# Reading a nanobody interface with a HicB-like antitoxin

The target is a HicB-like antitoxin domain-containing protein from Enterobacterales: MRYPVFVFMTKSGTYDGYFVDAIGCFFAGDTFDEALRDAELSFKQYMEVLAEDGGHTPAPSDEAACIDDPRLAQDNGVLAFVEIVHQA

The starting binder is a nanobody: QVQLQESGGGLVQAGGSLRLSCAASGTTSHIYFSGWYRQAPGKQREWVAGIDRDDITYYADFVKGRFTISRDNAKNTVFLQMNSLKPEDTAVYYCNRYYTIGGGPSYPWGKGTQVTVSS

Co-folded model of the target and the binder:
Amino acid sequence: MRYPVFVFMTKSGTYDGYFVDAIGCFFAGDTFDEALRDAELSFKQYMEVLAEDGGHTPAPSDEAACIDDPRLAQDNGVLAFVEIVHQA
Amino acid sequence: QVQLQESGGGLVQAGGSLRLSCAASGTTSHIYFSGWYRQAPGKQREWVAGIDRDDITYYADFVKGRFTISRDNAKNTVFLQMNSLKPEDTAVYYCNRYYTIGGGPSYPWGKGTQVTVSS
Repeated sequence: MRYPVFVFMTKSGTYDGYFVDAIGCFFAGDTFDEALRDAELSFKQYMEVLAEDGGHTPAPSDEAACIDDPRLAQDNGVLAFVEIVHQA
Repeated sequence: QVQLQESGGGLVQAGGSLRLSCAASGTTSHIYFSGWYRQAPGKQREWVAGIDRDDITYYADFVKGRFTISRDNAKNTVFLQMNSLKPEDTAVYYCNRYYTIGGGPSYPWGKGTQVTVSS
């Protein structure tokens, strides 16, 4: 499944990002590509906590729902997608 | 190896305030995000607030305006100032910190600190 993420450059020149559909699931990197790789790892850890707590993985939002999200414009963010392989 | 220790919880009346602390021991040189989470009995752990290495702060909608996350200048301690506490804020509060891929694994969860808000 493809999950939308918002990614933006910090004032120090690194990258922060978060998942649109997973509140509190942040990731980061020194480059854009490193941030996207960190996003996959961060989401896997998020899913592990959800499973421990009896929760379910959230469904991804589509691109149309994300284009007008005010969070995207707030920090001059870039919409990207992260492929997540579900085990069940 | 980094270890996290939460403190500052307790029993407080509704409308009161508490300040939580999250102390880290060990090397913290690749931590991009620190955050607070909470878990009430029988509920899922939920994110409360986050702060990045540039002191940019993020808050969940249910606590925005009442809680403030901050960091010590030495960057070894993260705080959560909780004002205008409600009975619904009763939970065990946990901190956690995130590395990048290049910075190593996520830290294990600490034991947490209990916050109890009575009406």

The site spans a target sheet (including F8, T10, D16 and F26 to G29), a helical stretch from D38 to D53, and nearby loops. The binder's CDR1 and CDR2 loops lie against the sheet, while its CDR3 and framework reach the helical part. Numbering runs sequentially along each chain, without an antibody scheme.

All structures and binding effects here are inferred by computation, not observed in experiments. Each design changes the binder and is compared with the template, the best design so far.

## 1. F33H

Is the F33H design predicted to be less sticky toward the target?

Result: Yes, less sticky, and the template stays. Binder F33, in CDR1, rests on target D16, F26, F27 and A28. With histidine, no reliable pose emerges. Its more polar ring probably suits this largely nonpolar patch poorly.

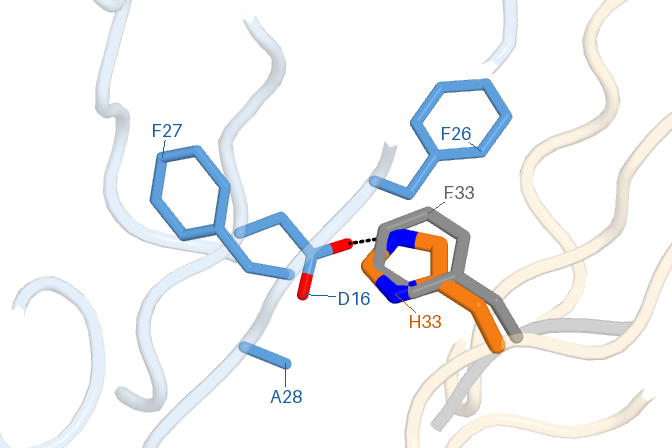
F33H beside target D16, F26, F27 and A28, with the old side chain gray, the new one orange and the target blue. In every panel, a dashed line is a polar contact in that particular model; the text counts only contacts that most of the models share.

## 2. Y32F, F33N and I101L

True or false: this design and the template are expected to bind about equally?

Result: False; it fares far worse and is dropped. In the template, binder Y32 hydrogen-bonds to target D30, and I101 in CDR3 leans on target D38. The design removes the Y32 hydroxyl, makes position 33 polar and reshapes 101. Its placement is uncertain, and no single change can be blamed.

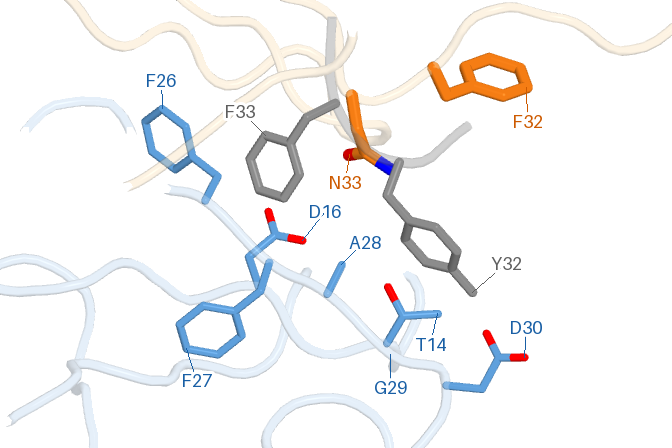
Y32F and F33N, overlaid on the template's pose, near target F26 to D30.

## 3. Y99V

If we make Y99V, do we lose predicted affinity?

Result: No, it is about the same, and the template stands. Neither tyrosine nor valine at this CDR3 position keeps steady contact with the target, so the ring seems dispensable.

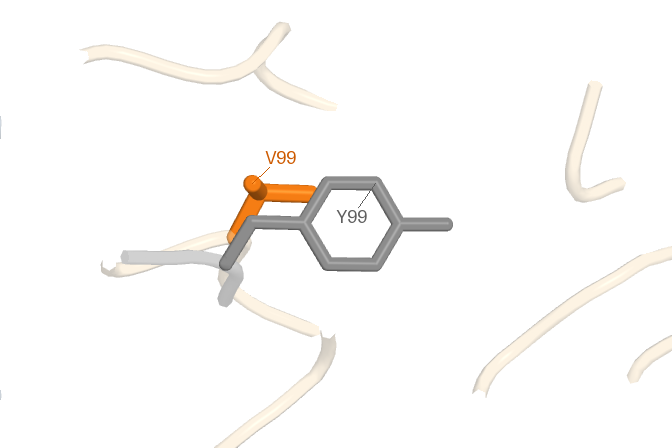
Y99V, with no target residue near enough to draw.

## 4. D54S, I101A and S106K

Is there any computed binding benefit from these changes?

Result: None. They are a large liability and are discarded. Binder D54, in CDR2, hydrogen-bonds to target T10 and S12, I101 meets target D38, and S106 grazes target Q45. Losing the carboxylate, trimming the isoleucine or adding a long cation could each explain why no dependable pose remains.

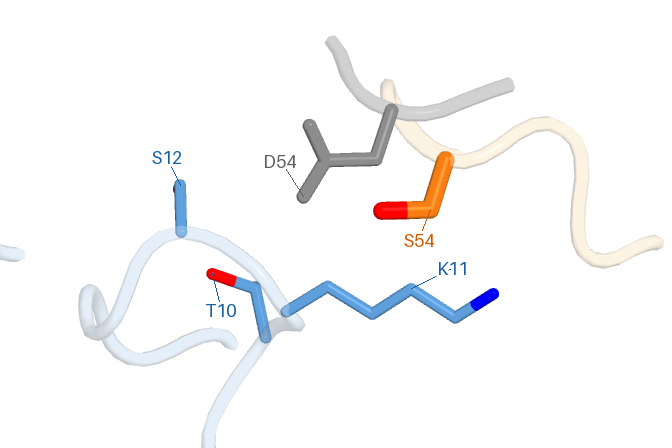
D54S beside target T10, K11 and S12.

## 5. S106G

Does the modelled S106G design hold the target more tightly?

Result: Seemingly yes, and it becomes the template. This CDR3 position only brushes target Q45, before and after. The gains lie elsewhere: binder R45 forms a salt bridge with target E52, and binder Y98 packs against and hydrogen-bonds to target D38. Glycine's flexibility may let the loop settle better.

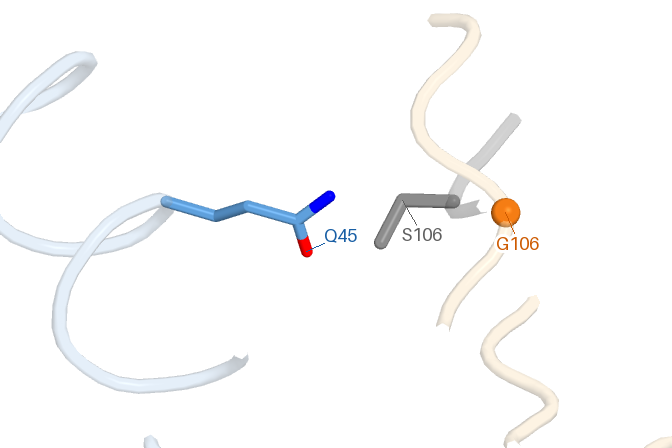
S106G beside target Q45.

## 6. F33I

In which direction does F33I move predicted binding?

Result: Downward, so F33 stays. Isoleucine still meets target D16 and F26 but loses A28. The new bridge from binder R45 to target E52 also goes, as does Y98's packing on target D38. In this setting, the smaller side chain seems to seat the binder less well.

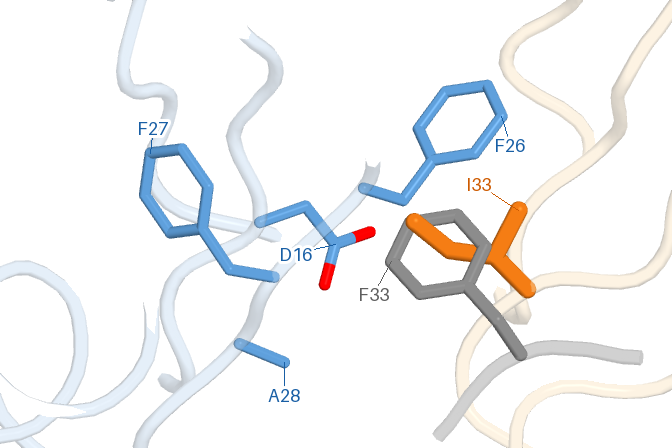
F33I beside target D16, F26, F27 and A28.

## 7. Y58F

Does Y58F make the modelled binder less sticky?

Result: No, it is about equally sticky, and the change is not adopted. Either ring at this CDR2 position lies against target F8 and F26, which suggests the hydroxyl adds little.

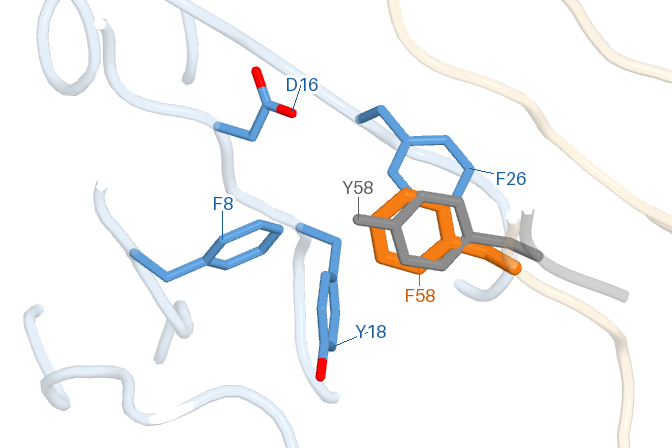
Y58F among target F8, D16, Y18 and F26.

## 8. Y58S

True or false: Y58S leaves computed binding about equal to the template's?

Result: False; binding is far worse, and the template stays. Serine keeps a hydroxyl but gives up the ring that covers target F8 and F26, and the binder finds no convincing position. The ring appears to be the part that matters.

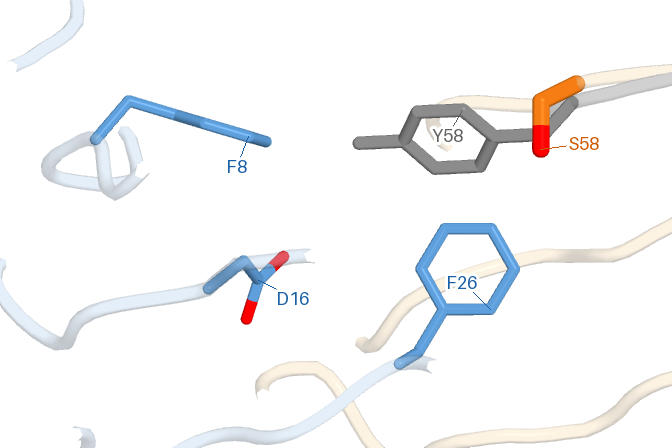
Y58S, overlaid on the template's pose, near target F8, D16 and F26.

## 9. Y58F, Y98L and Y99S

Do these changes together cost predicted affinity?

Result: No, we gain it, and all three enter the template. The pose shifts, though F58 stays on target F8 and F26. Binder Y98 had engaged target F27, D38 and S42, whereas leucine turns to F26, a natural hydrophobic partner. S99 lightly touches target F26, D38 and S42.

Binder Y32 loses its hold on target A28 and D30, and binder Q39 loses its hydrogen bond to target D53. Y58F was neutral alone, which hints at the CDR3 pair, but the credit cannot be assigned.

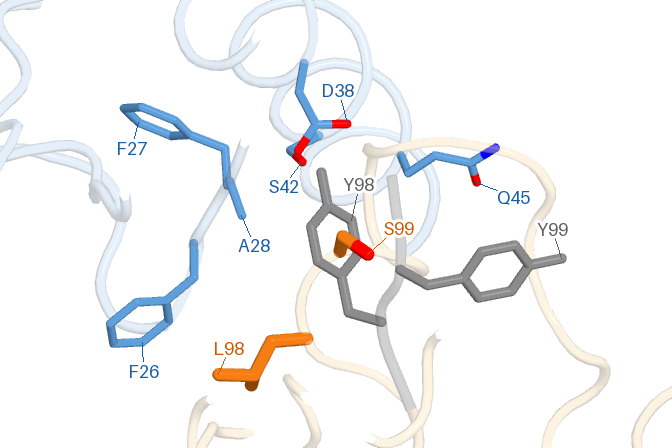
Y98L and Y99S near target F26, F27, D38 and S42.

## 10. D52R

Should we expect any binding benefit from D52R?

Result: None. It is a large predicted liability and is dropped. Binder D52, in CDR2, sits against the like-charged target D16, so reversing its charge looks attractive. Yet arginine yields no trustworthy pose. It may be too long for the space, though the contacts do not settle this.

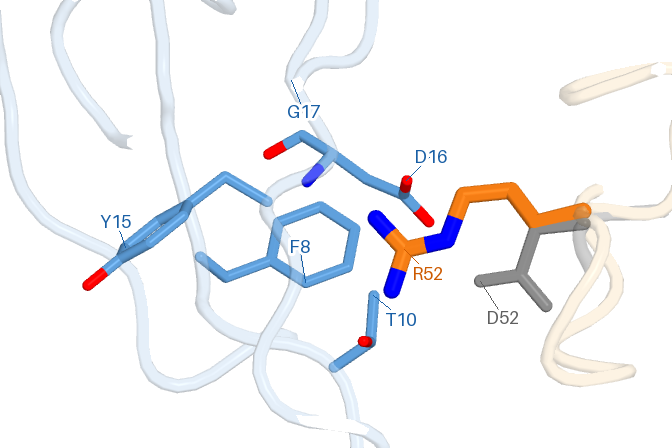
D52R, overlaid on the template's pose, near target F8, T10 and D16.

## 11. D54Y, L98V and S99R

Is this design predicted to grip the target more tightly?

Result: Seemingly not; its grip loosens greatly, and the template remains. Tyrosine replaces the carboxylate that bonds to target T10 and S12, valine shortens the side chain on target F26, and arginine fills a formerly small position. With the pose unresolved, their effects cannot be separated.

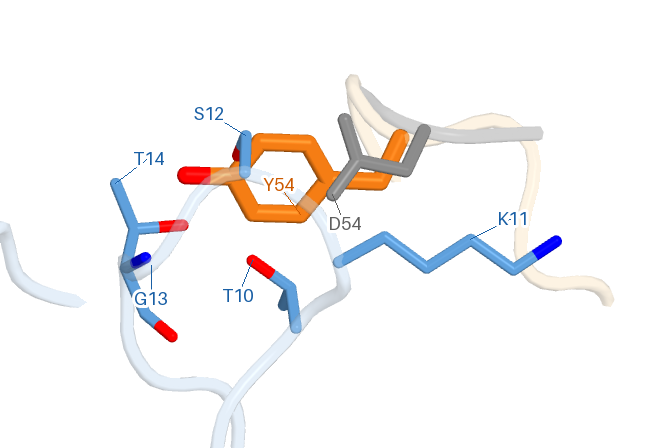
D54Y, overlaid on the template's pose, beside target T10 to T14.

## 12. I101T

Which way does computed binding move with I101T?

Result: Neither way, so I101 stays. In this template it has no steady partner, and threonine only skims target D38. Binder Y32 regains target A28 and D30, and F33 reaches target F27, without a net benefit.

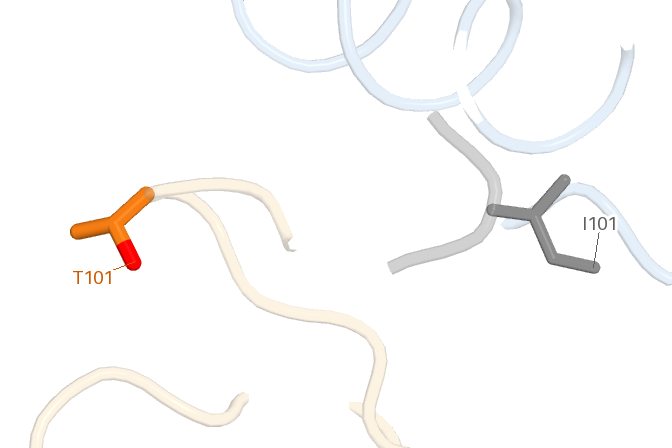
I101T, overlaid on the new pose, with no target residue near enough to draw.

## 13. T100K

Is the T100K design expected to be less sticky?

Result: Yes, less sticky, and it is set aside. Binder T100, in CDR3, hardly reaches target Q45. Lysine packs against Q45 and hydrogen-bonds to it, adds a backbone hydrogen bond with target D38, and binder Q39 regains target D53. These added contacts do not explain the decline.

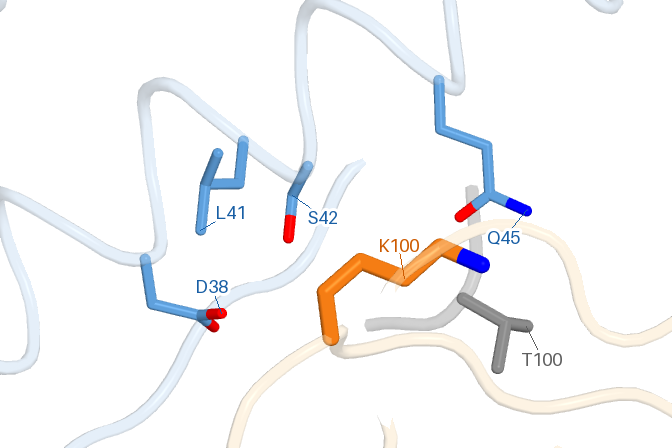
T100K, overlaid on the new pose, near target D38, L41, S42 and Q45.

## 14. G102A

True or false: the G102A design and the template bind about equally in the model?

Result: True, and the template is kept. Neither residue at this CDR3 position holds a lasting contact, so the added methyl seems harmless. Binder Y32 picks up target A28, G29 and D30, again without an overall gain.

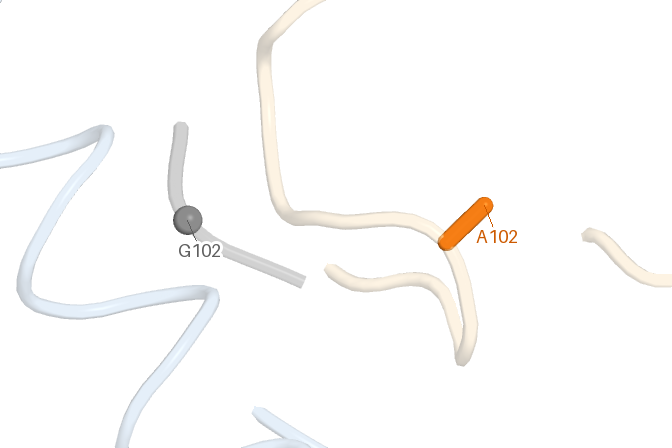
G102A, overlaid on the new pose, with no target residue near enough to draw.

## 15. F33I

If we make F33I on the current template, do we lose predicted affinity?

Result: No, we gain it, and I33 joins the template. This time isoleucine keeps target A28 as well as D16 and F26. Binder Y32 recovers its packing on A28 and its hydrogen bond to D30, and T100 settles on target S42, although binder R53 loses a salt bridge with target D30.

The same change hurt in design 6. Since then, positions 58, 98 and 99 have changed and the pose has shifted, which probably alters the shape that fits here.

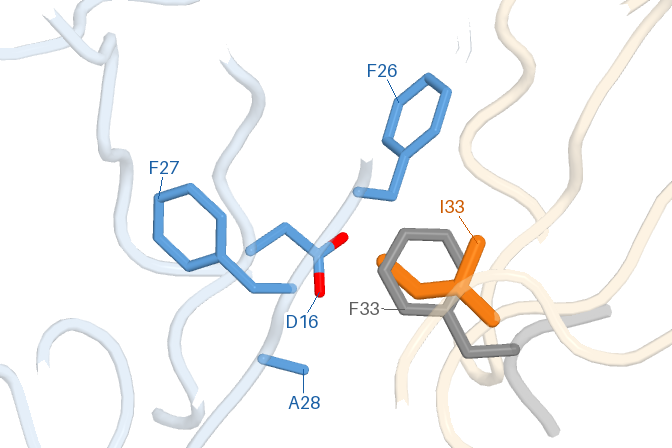
F33I beside target D16, F26, F27 and A28.

## 16. T100H

Does T100H bring any predicted binding benefit?

Result: No benefit, no harm, so T100 stays. Threonine now hydrogen-bonds to target D38 and rests on S42 and Q45. Histidine keeps that packing, bonds to S42 and holds D38 through a backbone hydrogen bond. Both polar side chains appear to suit this polar helix face.

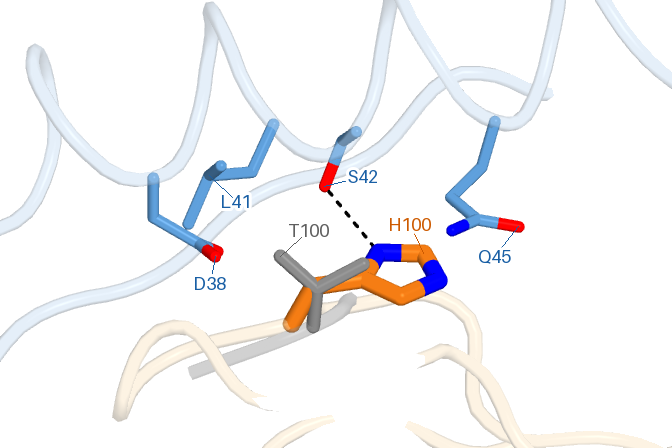
T100H beside target D38, L41, S42 and Q45.

## 17. Y32W

Does the modelled Y32W design hold on more tightly?

Result: Seemingly not; its grip is much looser, and Y32 is retained. Tyrosine nestles against target T14, A28 and D30 and hydrogen-bonds to D30. Tryptophan lacks the hydroxyl and is bulkier, either of which might explain the absence of a credible pose.

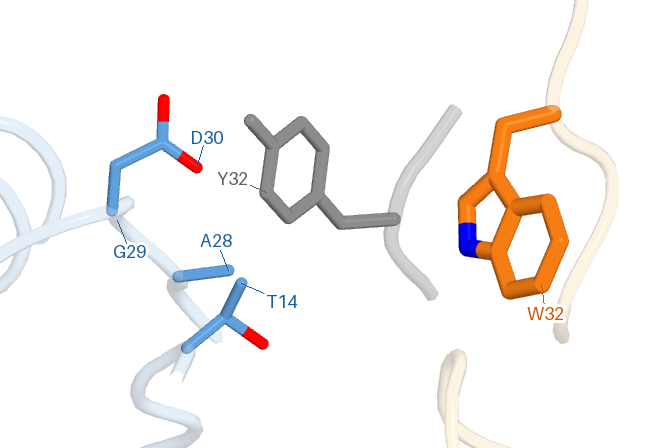
Y32W, overlaid on the template's pose, near target T14, A28, G29 and D30.

## 18. L98V, T100R and I101R

In which direction do these changes push predicted binding?

Result: Downward, and the template stays. V98 meets target F27 as well as F26. R100 forms a salt bridge with target D30 but abandons threonine's helix contacts. R101 only grazes target D38 and L41, where isoleucine had packed on G29 and made a backbone hydrogen bond with D38. Binder Y32 gains target G29, but I56 leaves target T10 and G106 loses a backbone bond with target Q45. The new bridge apparently cannot offset the combined losses.

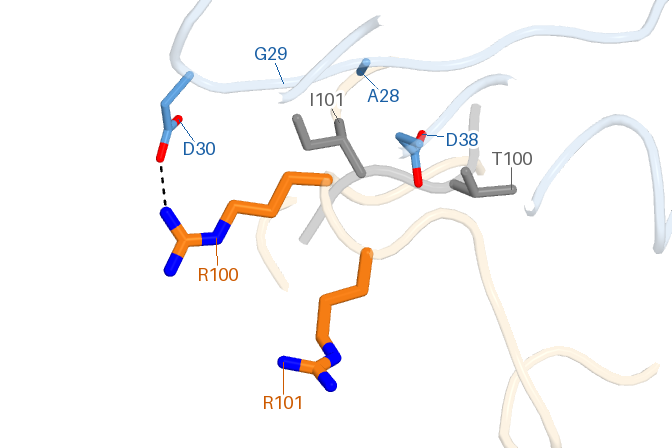
T100R and I101R, overlaid on the new pose, near target A28, G29, D30 and D38.

## 19. F58A

Is the F58A design computed to be less sticky?

Result: Yes, far less, and F58 stays. A methyl group cannot cover target F8 and F26, and no reliable pose is found. As with serine, losing the ring is the likely cause.

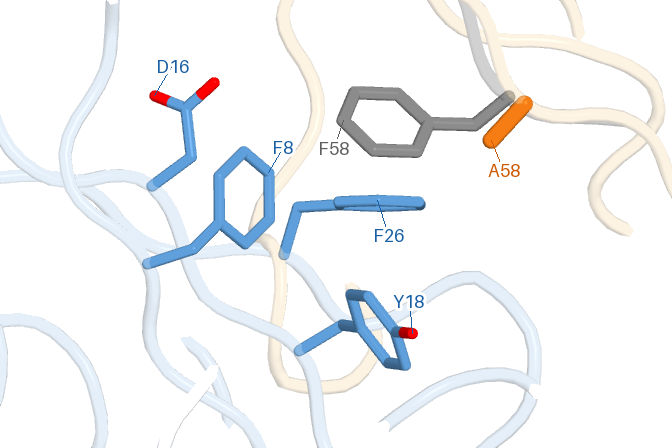
F58A, overlaid on the template's pose, among target F8, D16, Y18 and F26.

## What this target wants

The best is design 15, carrying F33I, Y58F, Y98L, Y99S and S106G: QVQLQESGGGLVQAGGSLRLSCAASGTTSHIYISGWYRQAPGKQREWVAGIDRDDITFYADFVKGRFTISRDNAKNTVFLQMNSLKPEDTAVYYCNRLSTIGGGPGYPWGKGTQVTVSS

It is predicted to bind far better than the start, with moderate confidence in its interface.

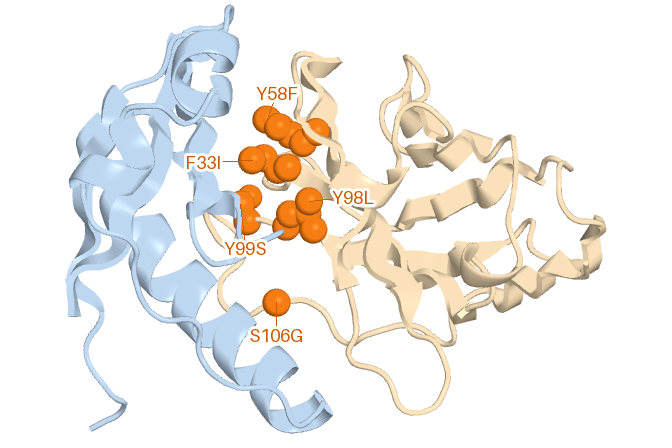
The final complex, with the target pale blue, the binder pale orange and the changed side chains as orange spheres.

The predictions favor nonpolar cover around target F26, supplied by binder I33, W47, F58 and L98. Position 58 needs an aromatic ring, with or without a hydroxyl. Position 33 prefers a hydrophobic side chain whose best shape depends on its neighbors.

Around that core, they favor Y32 bonding to target D30, D54 bonding to target T10 and S12 (though it is never changed alone), threonine or histidine at 100, and glycine at 106. The unvaried framework also contributes, with binder R45 pairing with target E52 and D53, and W109 resting on target V49.

The predictions argue against small residues at 58, histidine at 33 and tryptophan at 32. Every design that adds lysine or arginine also fares worse, even beside acidic target residues, so extra contacts and opposite charges are not enough by themselves.